Scientist: The surface our nanobody covers is mostly helical, with glutamates around a small nonpolar patch. It belongs to a putative Streptococcus hydrolase.

The target is: MKILQEARDFVYAELKDEMSGHDWWHIVRVTNIAVEIAKQERADVFICELAALLHDIADGKLNESEEVGLQKVEQWLQNHQASEAEIAHVLEIVSTMSFKGDHQQKNISTLEGKIVQDADRLERLE

The starting binder, numbered sequentially rather than by antibody convention, is: QVQLQESGGGLVQPGGSLRLSCAASGTTVDKHLMGWYRQAPGKERELVASISSNGSIYYAESVEGRFTISRDNVKNTLYLQMNSLKPEDTAMYYCRDFIKMSWGQGTQVTVSS

Colleague: All structures and outcomes here come from computed predictions, not measurements.

Scientist: First, the binder's arginine 96 to tyrosine, in CDR3. Arg96 hydrogen-bonds to the target's Ser95. Which way does predicted affinity move?

Colleague: Sharply upward, making this the working design. Tyr96 keeps that bond, so the contact alone explains little. Perhaps an uncharged ring tipped with a hydroxyl fits better here.

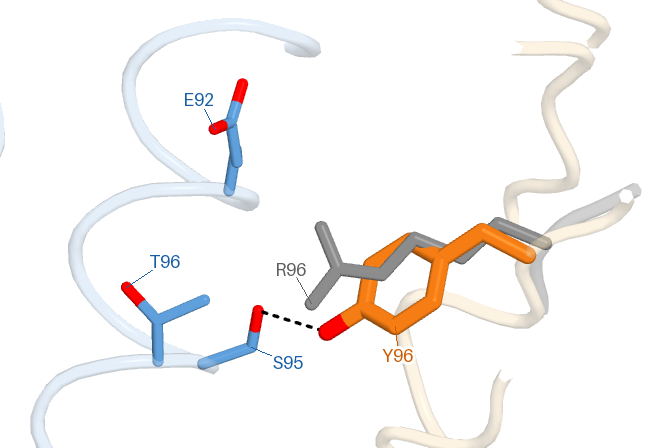
Arginine 96 to tyrosine near the target's Glu92, Ser95 and Thr96, with the old side chain gray, the new orange and target residues blue. In every panel, a dashed line is a polar contact in that particular model; the text follows the consensus of the predictions, so the two can differ.

Scientist: Next, leucine 33 to isoleucine in CDR1, with methionine 101 to glutamine in CDR3. Leu33 touches the target's Leu91, and Met101 its Leu70 and Ser95. True or false: this favors binding?

Colleague: True, as predicted, and both carry forward. Ile33 adds contact with the target's Glu74, while Gln101 hydrogen-bonds to its Glu66 and Ser95 backbone. Those bonds may help, but neither swap can claim the credit alone.

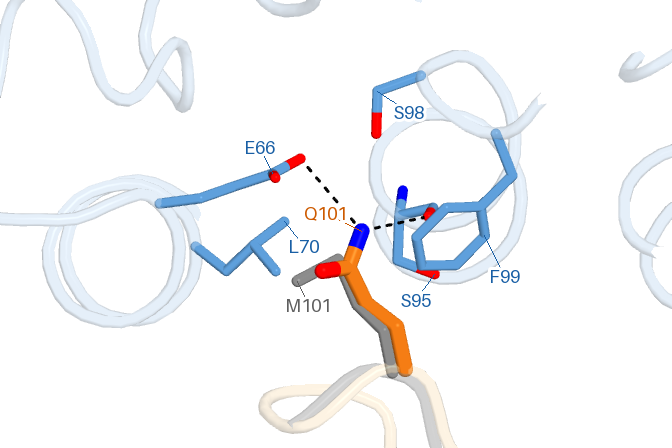
Methionine 101 to glutamine near the target's Glu66, Leu70, Ser95 and Phe99.

Scientist: Tyrosine 96 back to arginine replaces the ring bonded to the target's Ser95. What's the predicted effect on binding?

Colleague: Strongly negative. Arginine makes that bond too, but the binder's Gln101 loses its hold on the Ser95 backbone. Tyrosine may help position the loop.

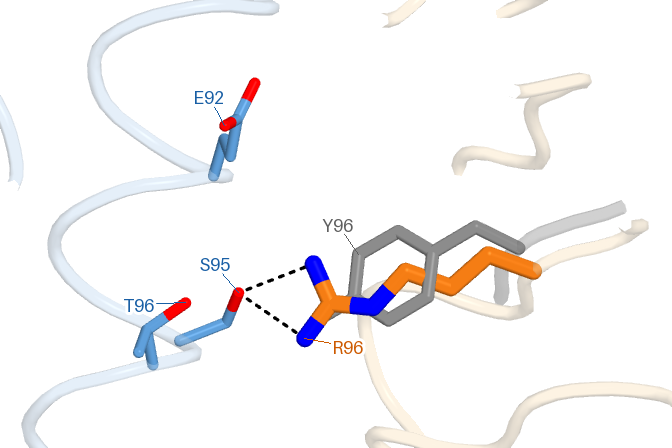
Tyrosine 96 to arginine near the target's Glu92, Ser95 and Thr96.

Scientist: Glutamine 101 to tyrosine changes the residue bonded to the target's Glu66 and Ser95. Improvement or regression?

Colleague: A predicted regression. The ring lies against the target's Thr96, Phe99 and Gln104 instead, which apparently doesn't repay losing both hydrogen bonds.

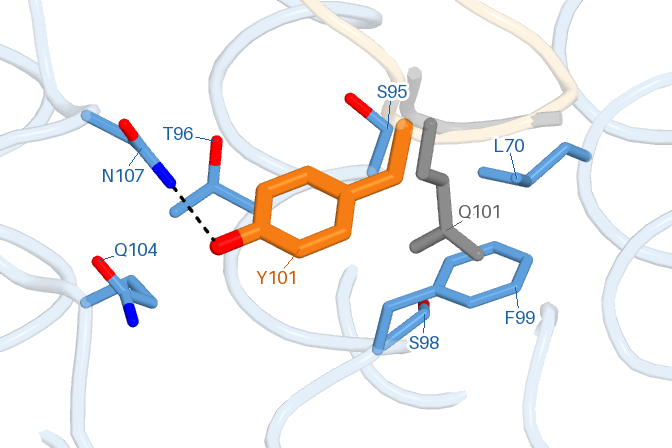
Glutamine 101 to tyrosine near the target's Ser95, Thr96, Phe99 and Gln104.

Scientist: Serine 56 to glycine, in CDR2, removes a side chain resting on the target's Glu84. Weaker binding or stronger?

Colleague: Stronger, the model suggests, so Gly56 joins the working design. It hardly meets Glu84, but the binder's Ser52 now hydrogen-bonds there. Glycine may give the loop room to settle.

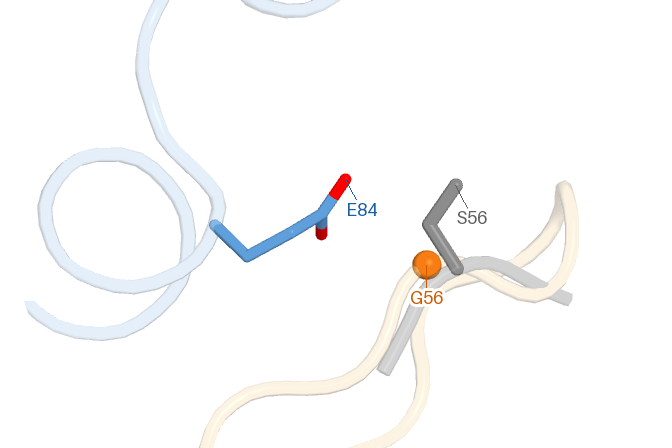
Serine 56 to glycine beside the target's Glu84.

Scientist: Now serine 52 to histidine, with phenylalanine 98 to serine in CDR3. Ser52 bonds to the target's Glu84, and Phe98 covers its Ala88, Leu91 and Glu92. Does this weaken binding?

Colleague: Yes, the prediction is far weaker. The binder can't be placed reliably, so there are no contacts to interpret, and either swap could be responsible.

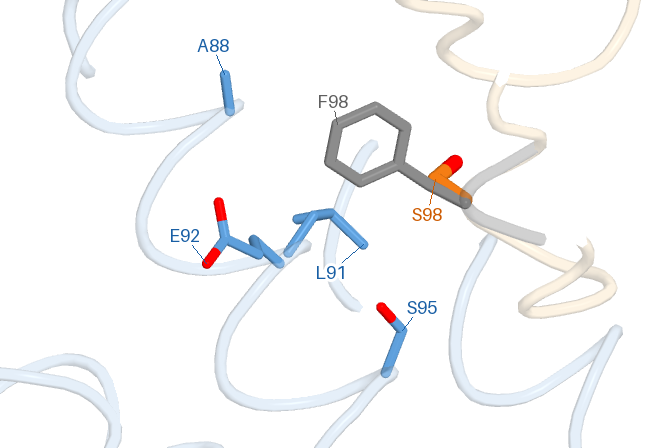
Phenylalanine 98 to serine, overlaid on the earlier design's pose, near the target's Ala88, Leu91 and Glu92.

Scientist: With tyrosine 96 to tryptophan, another ring replaces the one bonded to the target's Ser95. Where does affinity go?

Colleague: Downward, in the model. Trp96 leans on the target's Phe99, but both it and the binder's Gln101 lack their position's earlier bond to Ser95. Aromatic character alone seems insufficient.

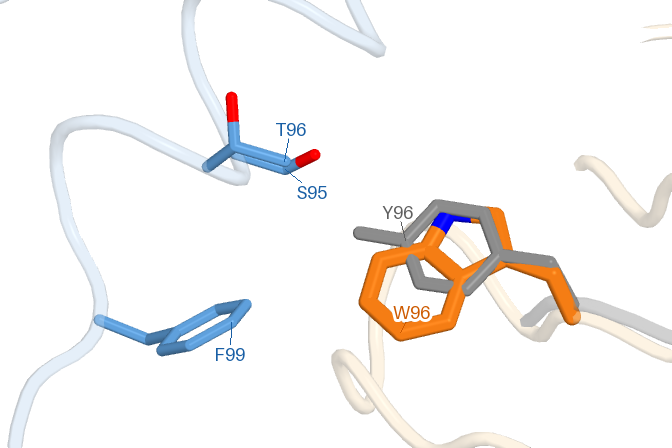
Tyrosine 96 to tryptophan near the target's Ser95, Thr96 and Phe99.

Scientist: Lysine 100 to tyrosine alters a CDR3 residue forming a salt bridge with the target's Glu67. True or false: this step favors binding?

Colleague: False; it's expected to disfavor it. Tyrosine still touches Glu67 but cannot pair with its charge, which probably matters on this acidic edge.

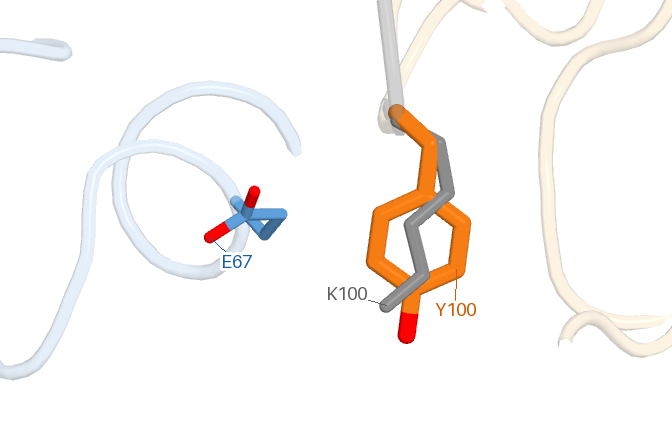
Lysine 100 to tyrosine beside the target's Glu67.

Scientist: Phenylalanine 98 to tryptophan enlarges the ring over the target's Ala88, Leu91 and Glu92. The predicted effect?

Colleague: Negative. Trp98 keeps all three contacts and adds a hydrogen bond to the Ala88 backbone, so contacts don't explain it. The larger ring may fit less comfortably.

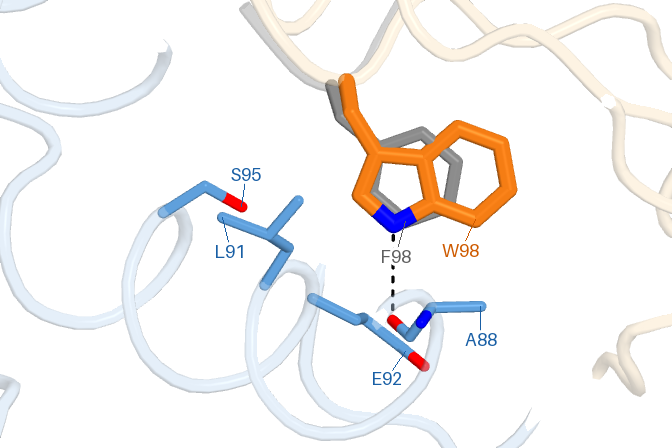
Phenylalanine 98 to tryptophan near the target's Ala88, Leu91 and Glu92.

Scientist: Take tyrosine 96 to arginine with phenylalanine 98 to isoleucine. The old rings meet the target's Ser95 and its Ala88 patch, respectively. Improvement or regression?

Colleague: A large computed regression. Both replacements only graze the target, and the binder's framework Tyr37 loses its hydrogen bond to the target's Glu92. Arginine was already costly alone, so isoleucine's share is unclear.

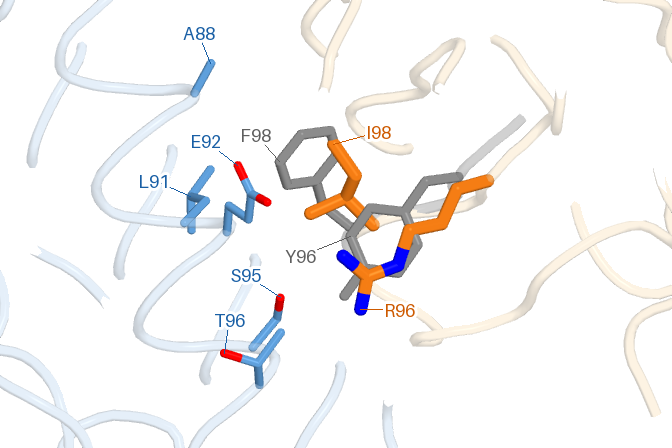
Tyrosine 96 to arginine and phenylalanine 98 to isoleucine near the target's Ala88, Leu91, Glu92 and Ser95.

Scientist: What about phenylalanine 98 to serine alone, taking the ring off the target's Ala88, Leu91 and Glu92? Weaker or stronger?

Colleague: Much weaker, by prediction. Serine reaches only Leu91, and the binder's Tyr37 again loses its bond to Glu92. It is probably too small and polar for this patch, which could account for the earlier result with histidine 52.

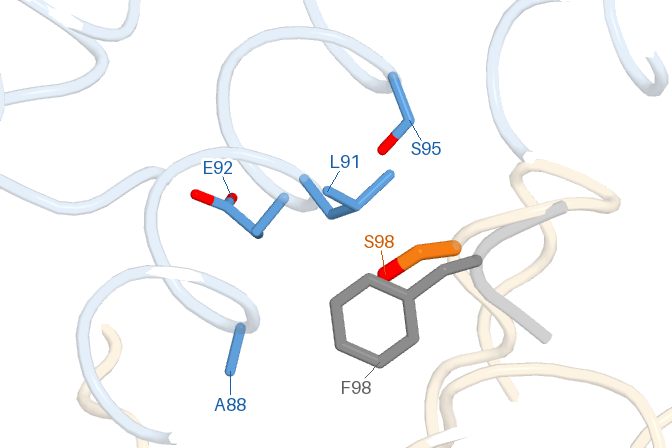
Phenylalanine 98 to serine near the target's Ala88, Leu91 and Glu92.

Scientist: Next come isoleucine 33 to leucine and, in CDR2, tyrosine 58 to lysine. Ile33 touches the target's Glu74 and Ala88, and Tyr58 its Glu84 and Ala85. Is binding weakened?

Colleague: Yes, greatly, the model says. Leu33 trades Glu74 for the target's Ile87 and Leu91. Lys58 keeps tyrosine's neighbors without forming a salt bridge. These contacts don't reveal which swap hurts.

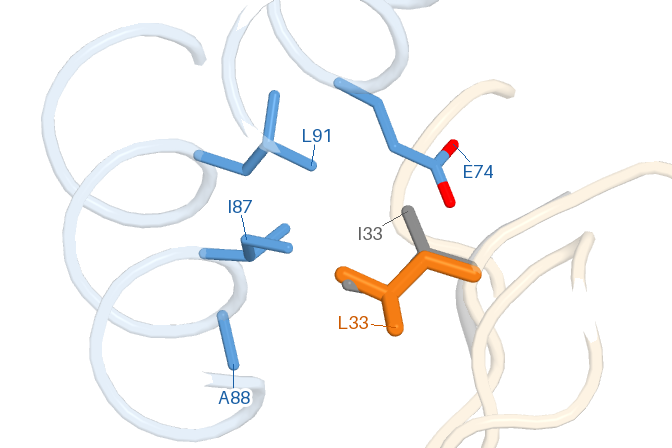
Isoleucine 33 to leucine near the target's Glu74, Ile87, Ala88 and Leu91.

Scientist: Tyrosine 58 to glutamate puts an acid where the ring meets the target's Glu84 and Ala85. Which way does affinity move?

Colleague: Predicted affinity stays about level, and the working design keeps tyrosine. Glu58 touches the same residues. The ring seems dispensable, and a flexible side chain may hold its charge away from Glu84.

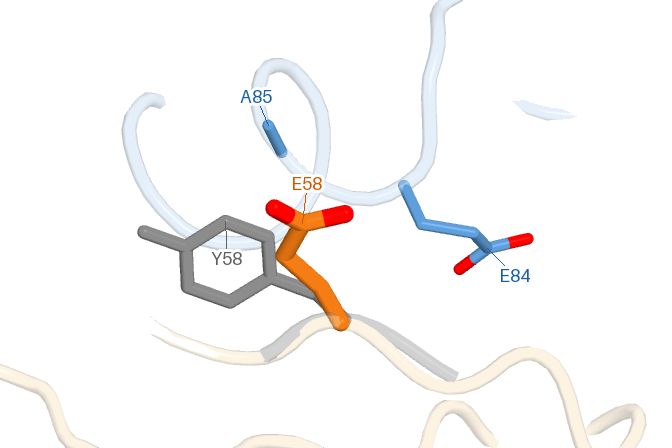
Tyrosine 58 to glutamate beside the target's Glu84 and Ala85.

Scientist: Isoleucine 33 to tyrosine adds bulk against the target's Glu74 and Ala88. True or false: binding benefits?

Colleague: False; modelled binding suffers. Tyr33 also reaches the target's Ile87 and Leu91, but the binder's Ser52 loses its bond to Glu84, and its Phe98 leaves Ala88. The ring may crowd its neighbors.

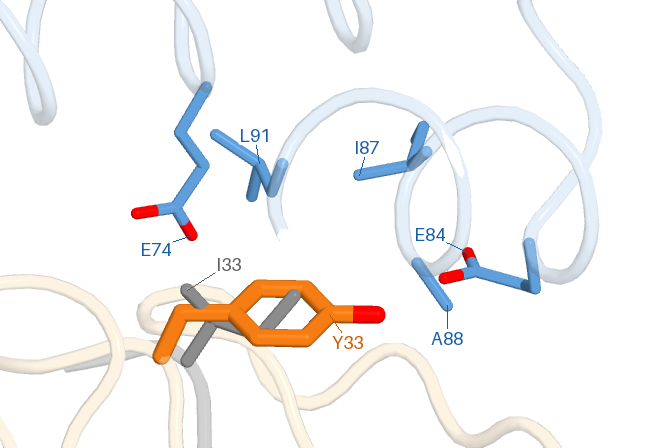
Isoleucine 33 to tyrosine near the target's Glu74, Ile87, Ala88 and Leu91.

Scientist: Then serine 53 to isoleucine, in CDR2. Ser53 hydrogen-bonds to the target's Glu74 through both backbone and side chain. What's the expected effect?

Colleague: Negative. The backbone bond survives, but isoleucine lays a nonpolar group against the acid. Losing the hydroxyl plausibly outweighs the bonds its neighbors gain to the target's Gln78.

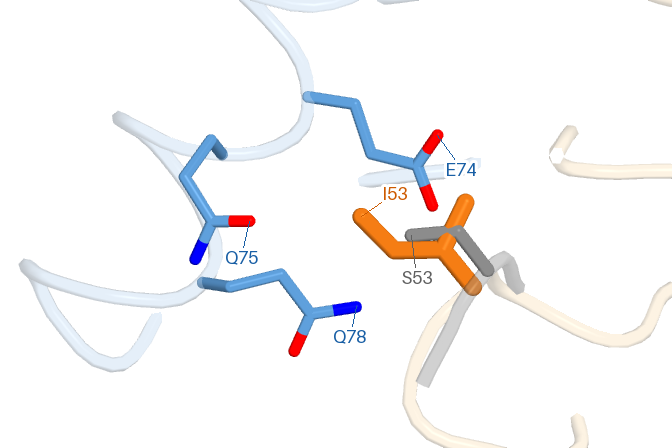
Serine 53 to isoleucine near the target's Glu74, Gln75 and Gln78.

Scientist: Consider serine 52 to glycine with asparagine 54 to phenylalanine. Ser52 bonds to the target's Glu84, while Asn54 just brushes its Gln78 and Glu84. Improvement or regression?

Colleague: A regression, as computed. Phe54 rests on the target's Gln75 and Gln78, while Gly52 loses the Glu84 bond. That loss may matter, though this step can't separate the swaps.

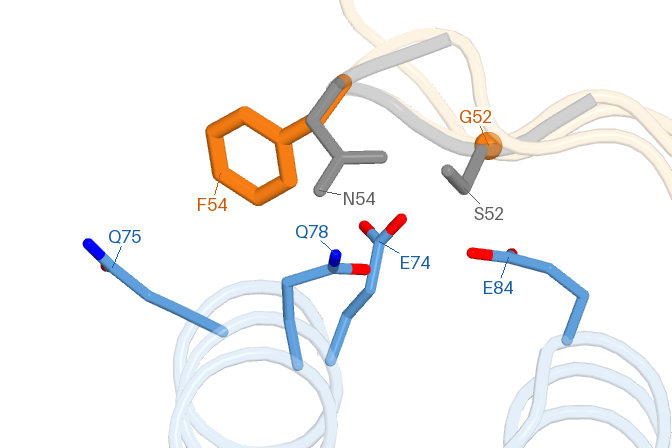
Serine 52 to glycine and asparagine 54 to phenylalanine near the target's Glu74, Gln75, Gln78 and Glu84.

Scientist: Tyrosine 96 to aspartate puts a short acid in place of the ring bonded to the target's Ser95. Weaker or stronger?

Colleague: Weaker, most likely, going by the model. Asp96 forms a salt bridge with the target's Lys106, but the bond to Ser95 goes, as do the binder's Tyr37 and Gln101 bonds to Glu92 and Glu66. One charge pair apparently can't replace that network.

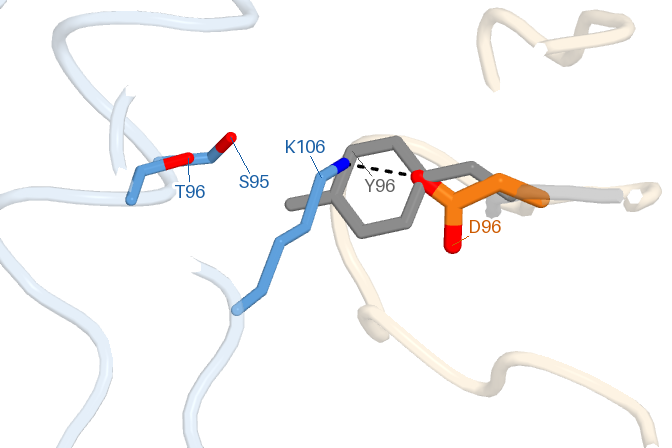
Tyrosine 96 to aspartate near the target's Ser95, Thr96 and Lys106.

Scientist: So which design comes out best?

Colleague: The working design with Ile33, Gly56, Tyr96 and Gln101. Its interface is confidently modelled, and it is predicted to bind far better than the start.

Its sequence is: QVQLQESGGGLVQPGGSLRLSCAASGTTVDKHIMGWYRQAPGKERELVASISSNGGIYYAESVEGRFTISRDNVKNTLYLQMNSLKPEDTAMYYCYDFIKQSWGQGTQVTVSS

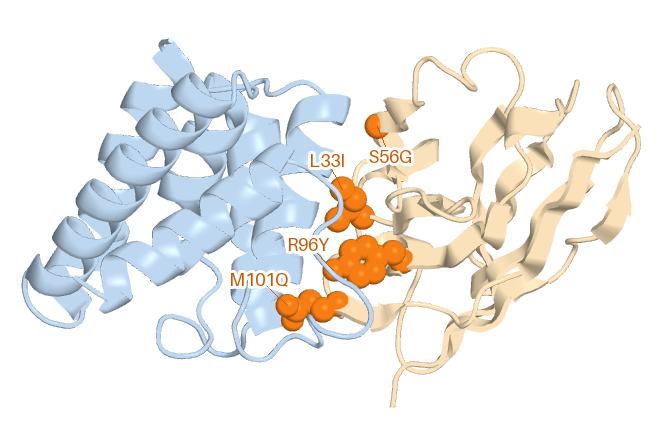
The final complex, with the target pale blue, the binder pale orange and side chains that differ from the start as orange spheres.

Scientist: What does this target want from a binder?

Colleague: The predictions favor phenylalanine at binder position 98, covering the target's Ala88 and Leu91, and tyrosine at 96, bonding to its Ser95. Around that core, they favor polar partners for the target's glutamates: Gln101 for Glu66, Lys100 for Glu67, Ser53 for Glu74 and, less certainly, Ser52 for Glu84. Framework Tyr37 bonds to Glu92, though no swap tests it directly. Compact isoleucine suits binder position 33, glycine suits 56, and 58 tolerates glutamate.

They disfavor arginine, aspartate or tryptophan at 96, serine or tryptophan at 98, and trading hydrogen bonds or the Lys100 salt bridge for bulk. Extra contacts alone are a poor guide on this surface.